Researcher: The target is a fibronectin type III domain-containing protein from Lactobacillales: MLHPAKPQNVTGVINGDGSVTINWDKVEGALAYLTHYGDANQGAPSELKYMGYSETNSWTLAAENVPELQTGDFIIVTVQTYNIKAPSDIATEVEKAAYLHDGPFTGSAWSTAVTLTKE

The starting design is a 90-residue minibinder: SEEEERERLKEEIAEMLEELIELFDEVFGDDPAAQPGSSNPLANSFYMFMLLMEQAVENAEEIPLEALRRIHKKYIEAFKEYKKILEELQ

Modelled complex:
């Protein structure tokens, strides 16, 4: 099964409202992207990790989904591509991400991570 | 001294990272289902934690010492949990 290439030039910012915005170069053949978020406070294997979903080459994690960070904490985000979209009738980003991630589809390898440090 | 403490904390995180990588490789090796981006939740969690430890080492000289202390303490706890799980899988 073919998958698109992994994304390149992943960049991002922690916005003034506490949300996180990530951008990357659009990948030919990619119809959807999954994002994987971690931060300095995420440690135990049982902790939930956040998986995001985008059909464009940008993604924003709303501030309410970003744990409270202290100065010097860092976050990382990686991105992978898929050559298929989640069904449009799935209501939430998280459920769309799970549909692709847990389904019989093959995504690309994860991109190089972008690292952002809380000021 | 703060310089000695930073070096010690950095070194301890690097040592935990090296040990965890070795144990993970011993358990999973080249299993395609255990690669980053696979649907294996444990492998993905491990790679995320590995990346976090790498970033802590990379930034140990630049972040506030208080942040390094918090991160180090958290990672000792997480490292014990990851190690326990991997050892039980052997």
């Amino acid at each position: 099964m073919l998958h698109p290439a992994k994304p390149q030039n992943v960049t991002g910012v922690i916005n003034g409202d506490g949300s996180v915005t990530i951008n990357w170069d659009k990948v030919e053949g990619a119809l959807a992207y999954l994002t994987h978020y971690g931060d300095a406070n995420q440690g135990a294997p049982s902790e939930l990790k956040y998986m995001g979903y985008s059909e464009t080459n940008s993604w924003t994690l709303a501030a309410e989904n970003v744990p409270e960070l202290q100065t010097g904490d860092f976050i990382i985000v990686t991105v992978q591509t898929y050559n298929i979209k989640a069904p449009s009738d799935i209501a939430t980003e998280v459920e769309k991400a799970a549909y692709l991630h847990d389904g019989p589809f093959t995504g690309s390898a994860w991109s190089t991570a972008v690292t952002l440090t809380k000021e | 001294s703060e310089e000695e403490e930073r070096e010690r904390l950095k070194e301890e995180i690097a040592e935990m990272l090296e040990e965890l990588i070795e144990l993970f490789d011993e358990v999973f090796g080249d299993d395609p289902a255990a690669q980053p981006g696979s649907s294996n939740p444990l492998a993905n969690s491990f790679y995320m934690f590995m990346l976090l430890m790498e970033q802590a080492v990379e930034n140990a000289e630049e972040i506030p010492l208080e942040a390094l202390r918090r991160i180090h303490k958290k990672y000792i706890e997480a490292f014990k949990e990851y190690k326990k799980i991997l050892e039980e899988l052997q």

How does it sit?

Modeller: Binder helix 2 lays M48, L51, L52 and Q55 across the target's strands, around F74 and I76. Helix 3 follows the target's loops at A40–P45 and Q70–T71, with binder R70 forming a salt bridge to target D73. All structures and binding outcomes here are computed predictions, not measurements. Each mutant is compared with the reference, the best design so far.

Researcher: What does M48Y+L52F+R70V do?

Modeller: It is predicted to impair binding severely. No reliable placement emerges, so crowding by the new rings and loss of the salt bridge are only possible explanations.

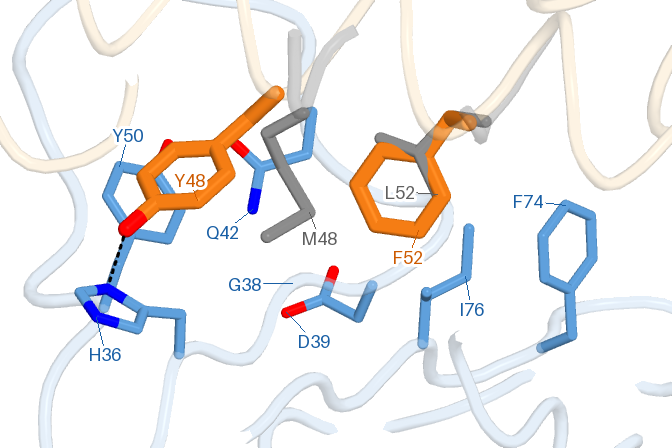
M48Y+L52F near target H36, F74 and I76, with old side chains gray, new ones orange and target residues blue. The close-ups each come from a single predicted structure, whose polar contacts are dashed; only those that persist from model to model count as bonds in the text.

Researcher: And A34Y+A78G?

Modeller: Predicted binding is essentially unchanged. Binder position 34 has no lasting contact either way, while G78 trades packing against target G43 for a backbone hydrogen bond. The reference stays.

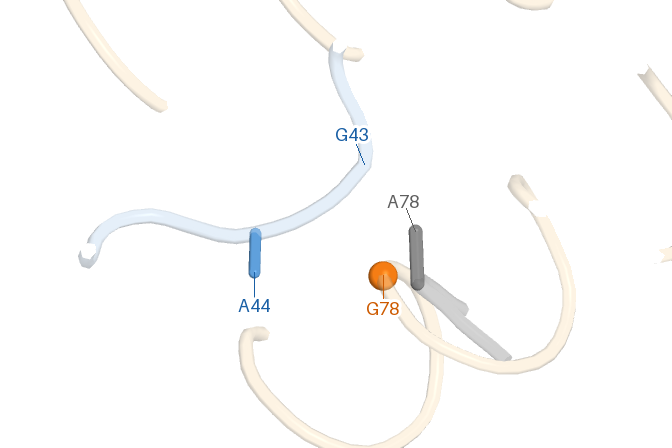
A78G beside target G43 and A44.

Researcher: What about G37V?

Modeller: It is predicted to leave binding about the same, and is not kept. This loop residue loses its backbone hydrogen bond to target Q80 and only grazes G107–A109.

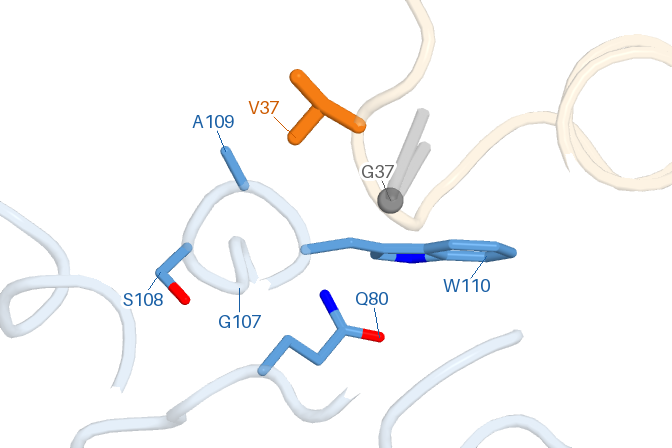
G37V near target Q80 and G107–W110.

Researcher: How does N44D+L52K+Y82W fare?

Modeller: It is predicted to improve binding and becomes the reference. Binder D44 keeps its contacts with target H101 and W110. K52 still packs against target F74 and I76, and adds hydrogen bonds to the backbone of D39 and Q42. W82 stays on target P45 and bonds to G43's backbone. Engaging this loop's backbone may help, though no mutation can be credited alone.

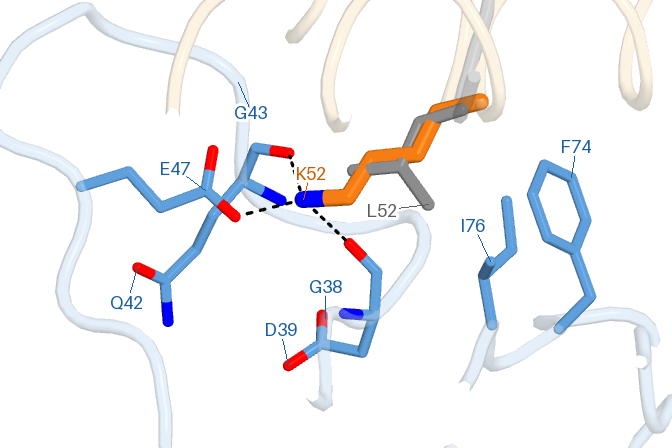
L52K among target D39, Q42, F74 and I76.

Researcher: What happens with A67D?

Modeller: This mutation is predicted to impair binding greatly. Aspartate lies against target G72 as alanine did, while binder A56 and Y75 lose packing contacts. A carboxylate may be costly to shield from water here.

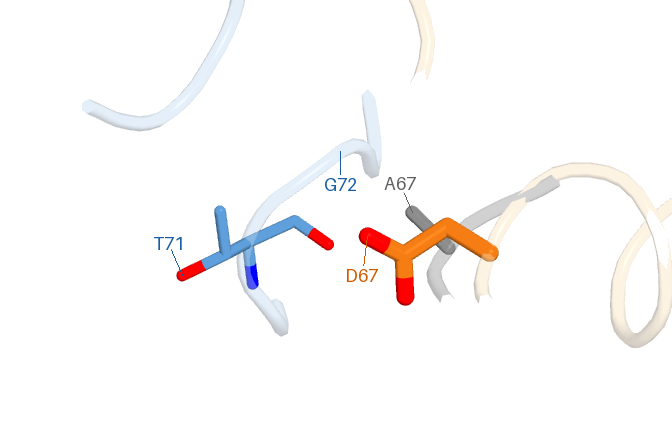
A67D beside target T71 and G72.

Researcher: And K52Y?

Modeller: Binding is predicted to improve, making this the reference. Tyrosine gives up lysine's hydrogen bonds to the loop for one to the backbone of target I76, and spans N41, Q42 and F74–I76. Binder N59 and I63 also reach target F74. Fuller coverage of this hydrophobic patch may explain the gain.

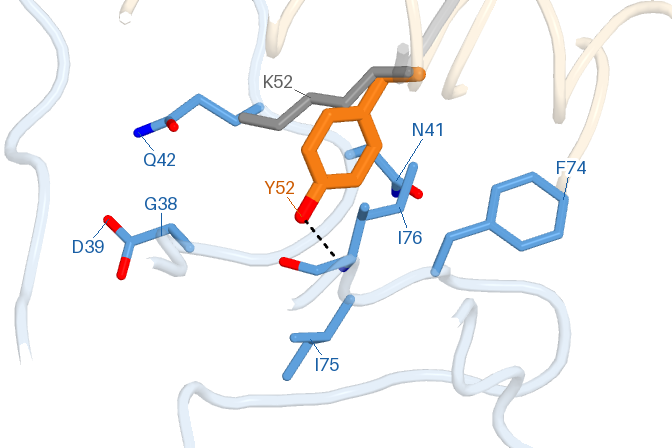
K52Y among target N41, Q42 and F74–I76.

Researcher: What about R70N+A78Q?

Modeller: The pair is predicted to impair binding. Binder Q78 gains hydrogen bonds to the backbone of target A40 and Q42, but the short, neutral N70 loses the salt bridge to target D73 and the bond to T71. Those losses may outweigh the gains.

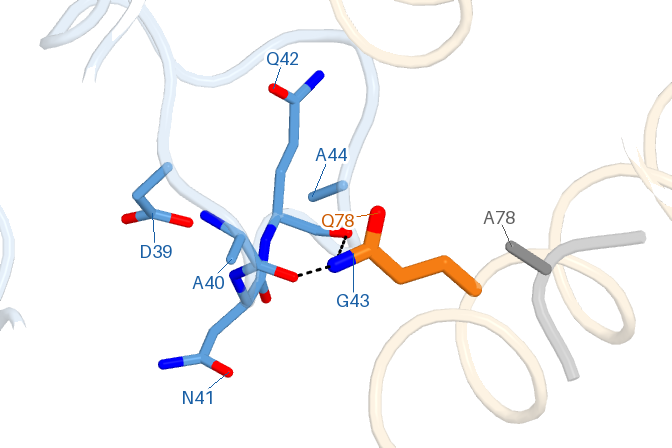
A78Q along target D39–A44.

Researcher: How about M48L+F49P?

Modeller: This mutant is predicted to impair binding. Binder L48 keeps target I76 but exchanges H36 and W110 for G38 and K49. P49 loses phenylalanine's contact with target G43 and, lacking a backbone NH, may distort helix 2.

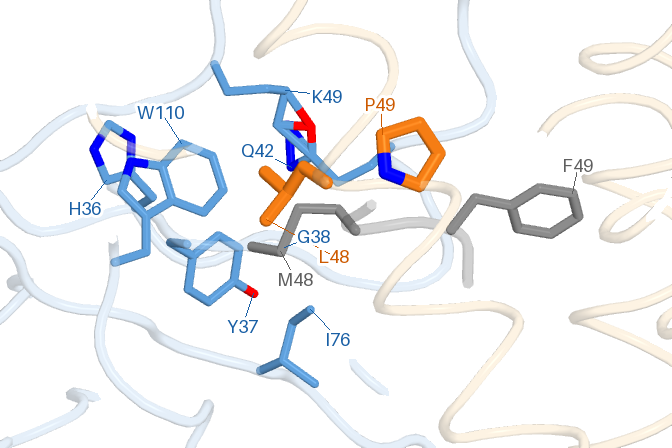
M48L+F49P near target H36, K49, I76 and W110.

Researcher: And S45E+A67S?

Modeller: Together they are predicted to impair binding sharply. Binder E45 loses serine's hydrogen bond to target K49 and rests against P45. S67 swaps packing on target G72 for a bond to T71's backbone. Polarity at 67 may again be unwelcome, but the two effects cannot be separated.

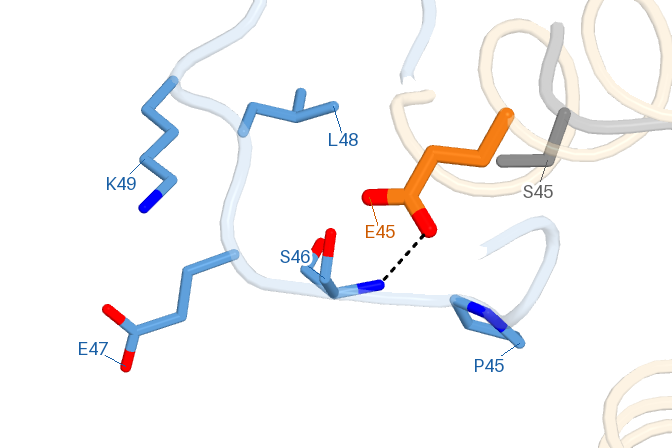
S45E beside target P45–K49.

Researcher: What does M48R+Y52N+E81D do?

Modeller: It is predicted to impair binding severely. Binder R48 bonds to the backbone of target H36 and I76, but brings charge onto a hydrophobic surface. N52 bonds to the target loop and abandons F74–I76, while binder D81 still meets target P45. Lost hydrophobic packing is a plausible cause.

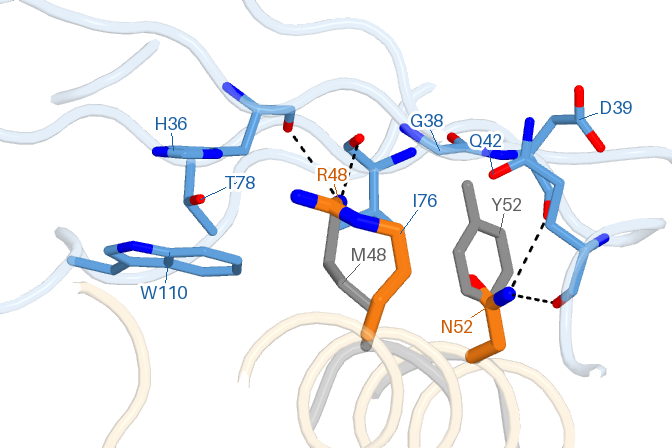
M48R+Y52N near target H36, D39, Q42 and I76.

Researcher: What about F49H?

Modeller: Histidine is predicted to impair binding. It keeps the contact with target G43 and adds a hydrogen bond to its backbone, yet binder N59 and I63 leave target F74. The local contacts do not explain the result.

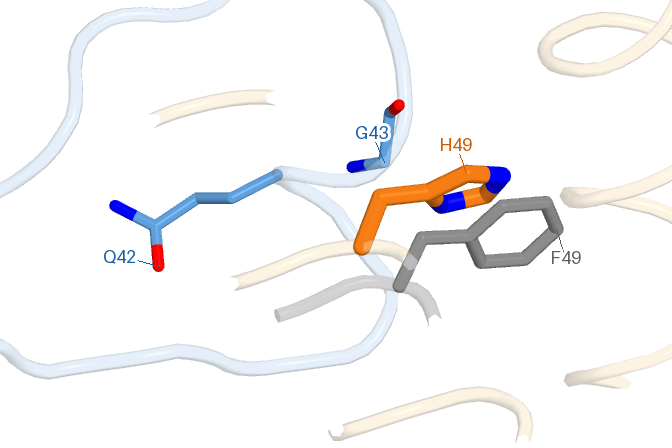
F49H beside target Q42 and G43.

Researcher: And Y52T+A67L?

Modeller: That combination is predicted to impair binding. The smaller T52 touches target A40 and F74 but loses I76, while binder L67 extends from target G72 to D73. Binder Q55, N59 and I63 also lose packing, suggesting poorer coverage of the strands.

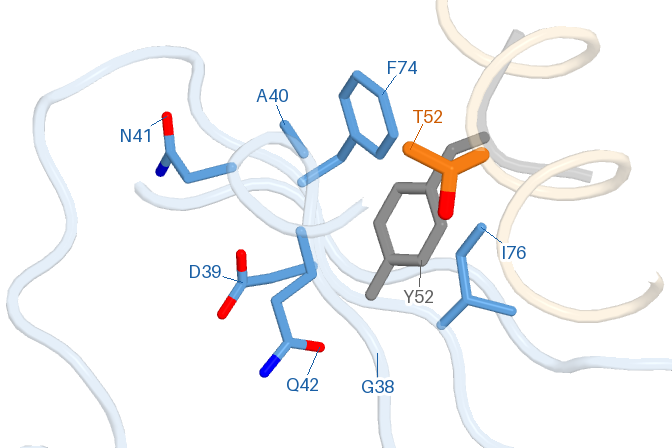
Y52T near target A40, F74 and I76.

Researcher: How does R70M+Y75L+W82M fare?

Modeller: It is predicted to impair binding greatly. The old side chains hydrogen-bonded to the target backbone at T71, N41 and G43 respectively, and arginine paired with D73. None of their nonpolar replacements holds a contact, and the binder shifts, suggesting that these residues together anchor helix 3.

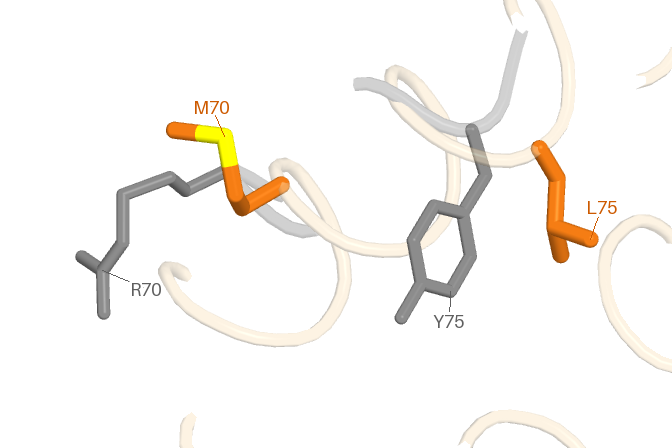
R70M+Y75L, with the old binder overlaid on the new pose and no target residue near enough to draw.

Researcher: What about L51A+A78I?

Modeller: These mutations are predicted to impair binding strongly. Binder A51 scarcely reaches target I76, where leucine packed. I78 keeps target A44 but loses G43, and binder K74 loses its salt bridge to target E47. A gap over the strand, extra bulk against the loop, or both could be responsible.

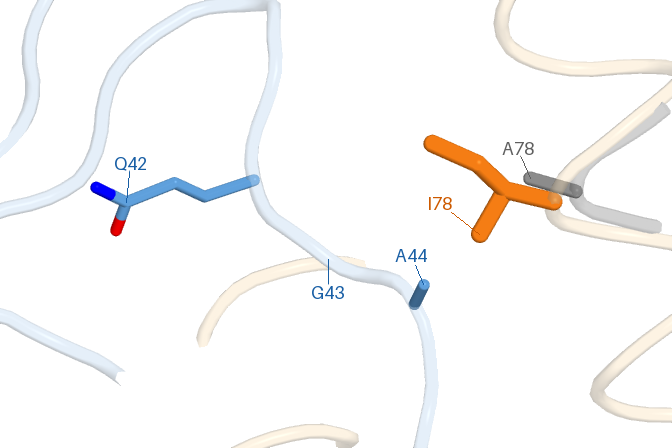
A78I beside target Q42–A44.

Researcher: And S45N+Y52R?

Modeller: This pair is predicted to impair binding. Binder N45 trades its bond to target K49 for bonds to the backbone of P45 and E47. R52 bonds to the loop and forms a salt bridge with target E47, but leaves F74, as do binder N59 and I63. The polar gains apparently do not compensate.

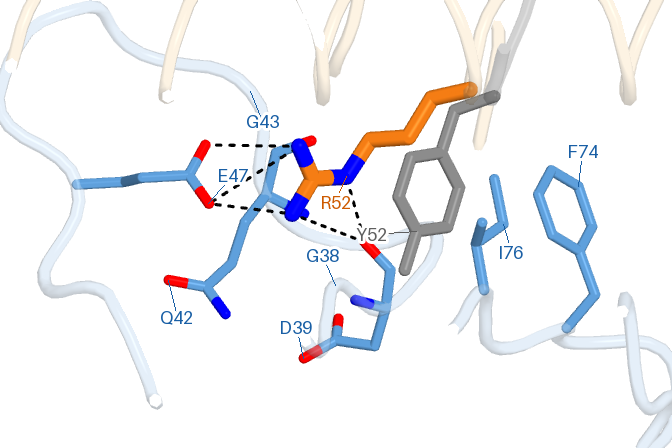
Y52R among target D39, Q42, E47 and F74.

Researcher: What does Y52L+I71K do?

Modeller: It is predicted to improve binding and becomes the reference. Binder L52 covers less than tyrosine, touching target Q42 and I76. K71 keeps the packing against target F74 and adds a hydrogen bond to G72's backbone, a dual role suited to lysine's long chain and amine tip. Binder D44 also gains a salt bridge to target K49. Neither mutation's contribution is isolated.

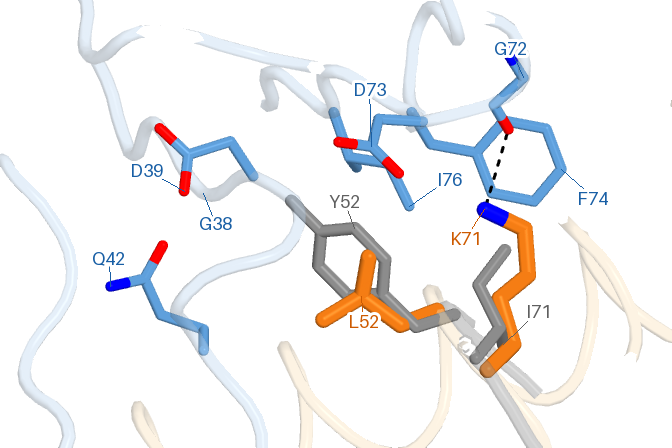
Y52L+I71K near target Q42, G72, F74 and I76.

Researcher: Which design is best overall?

Modeller: That mutant, with this sequence: SEEEERERLKEEIAEMLEELIELFDEVFGDDPAAQPGSSNPLADSFYMFMLLMEQAVENAEEIPLEALRRKHKKYIEAFKEWKKILEELQ

It carries N44D+I71K+Y82W, with position 52 back at leucine. It is predicted to bind far better than the start, and its modelled interface is confident.

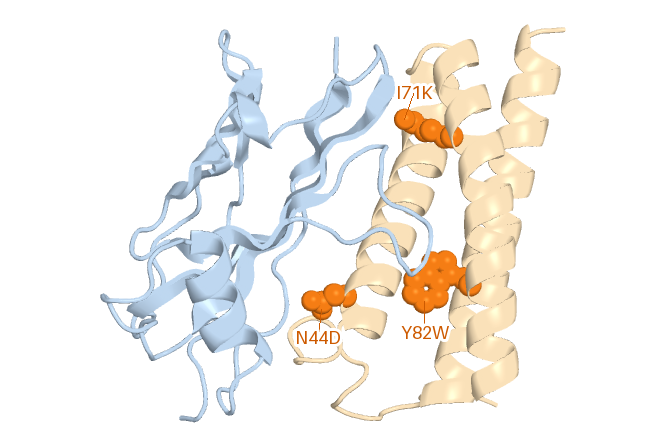
The whole final complex, with the target pale blue, the binder pale orange and side chains that differ from the start as orange spheres.

Researcher: So what does this target want from a binder?

Modeller: The predictions favor hydrophobic packing on its strands, bordered by polar contacts. Binder M48, L51 and L52 cover target I76, while Q55, N59, I63 and K71 surround target F74. Binder position 52 depends on context: tyrosine outranks lysine directly, yet leucine serves well alongside K71.

Around that core, they favor binder D44 opposite target K49, R70 opposite target D73, and side chains that both pack and donate hydrogen bonds to the target backbone, such as binder K71 and W82. Small residues appear to suit binder positions 67 and 78, and phenylalanine suits 49.

They argue most directly against A67D and F49H. Replacing binder M48 or R70, shrinking L51 or enlarging A78 also looks unfavorable, though that evidence comes only from combined mutations. An added hydrogen bond does not by itself ensure better predicted binding.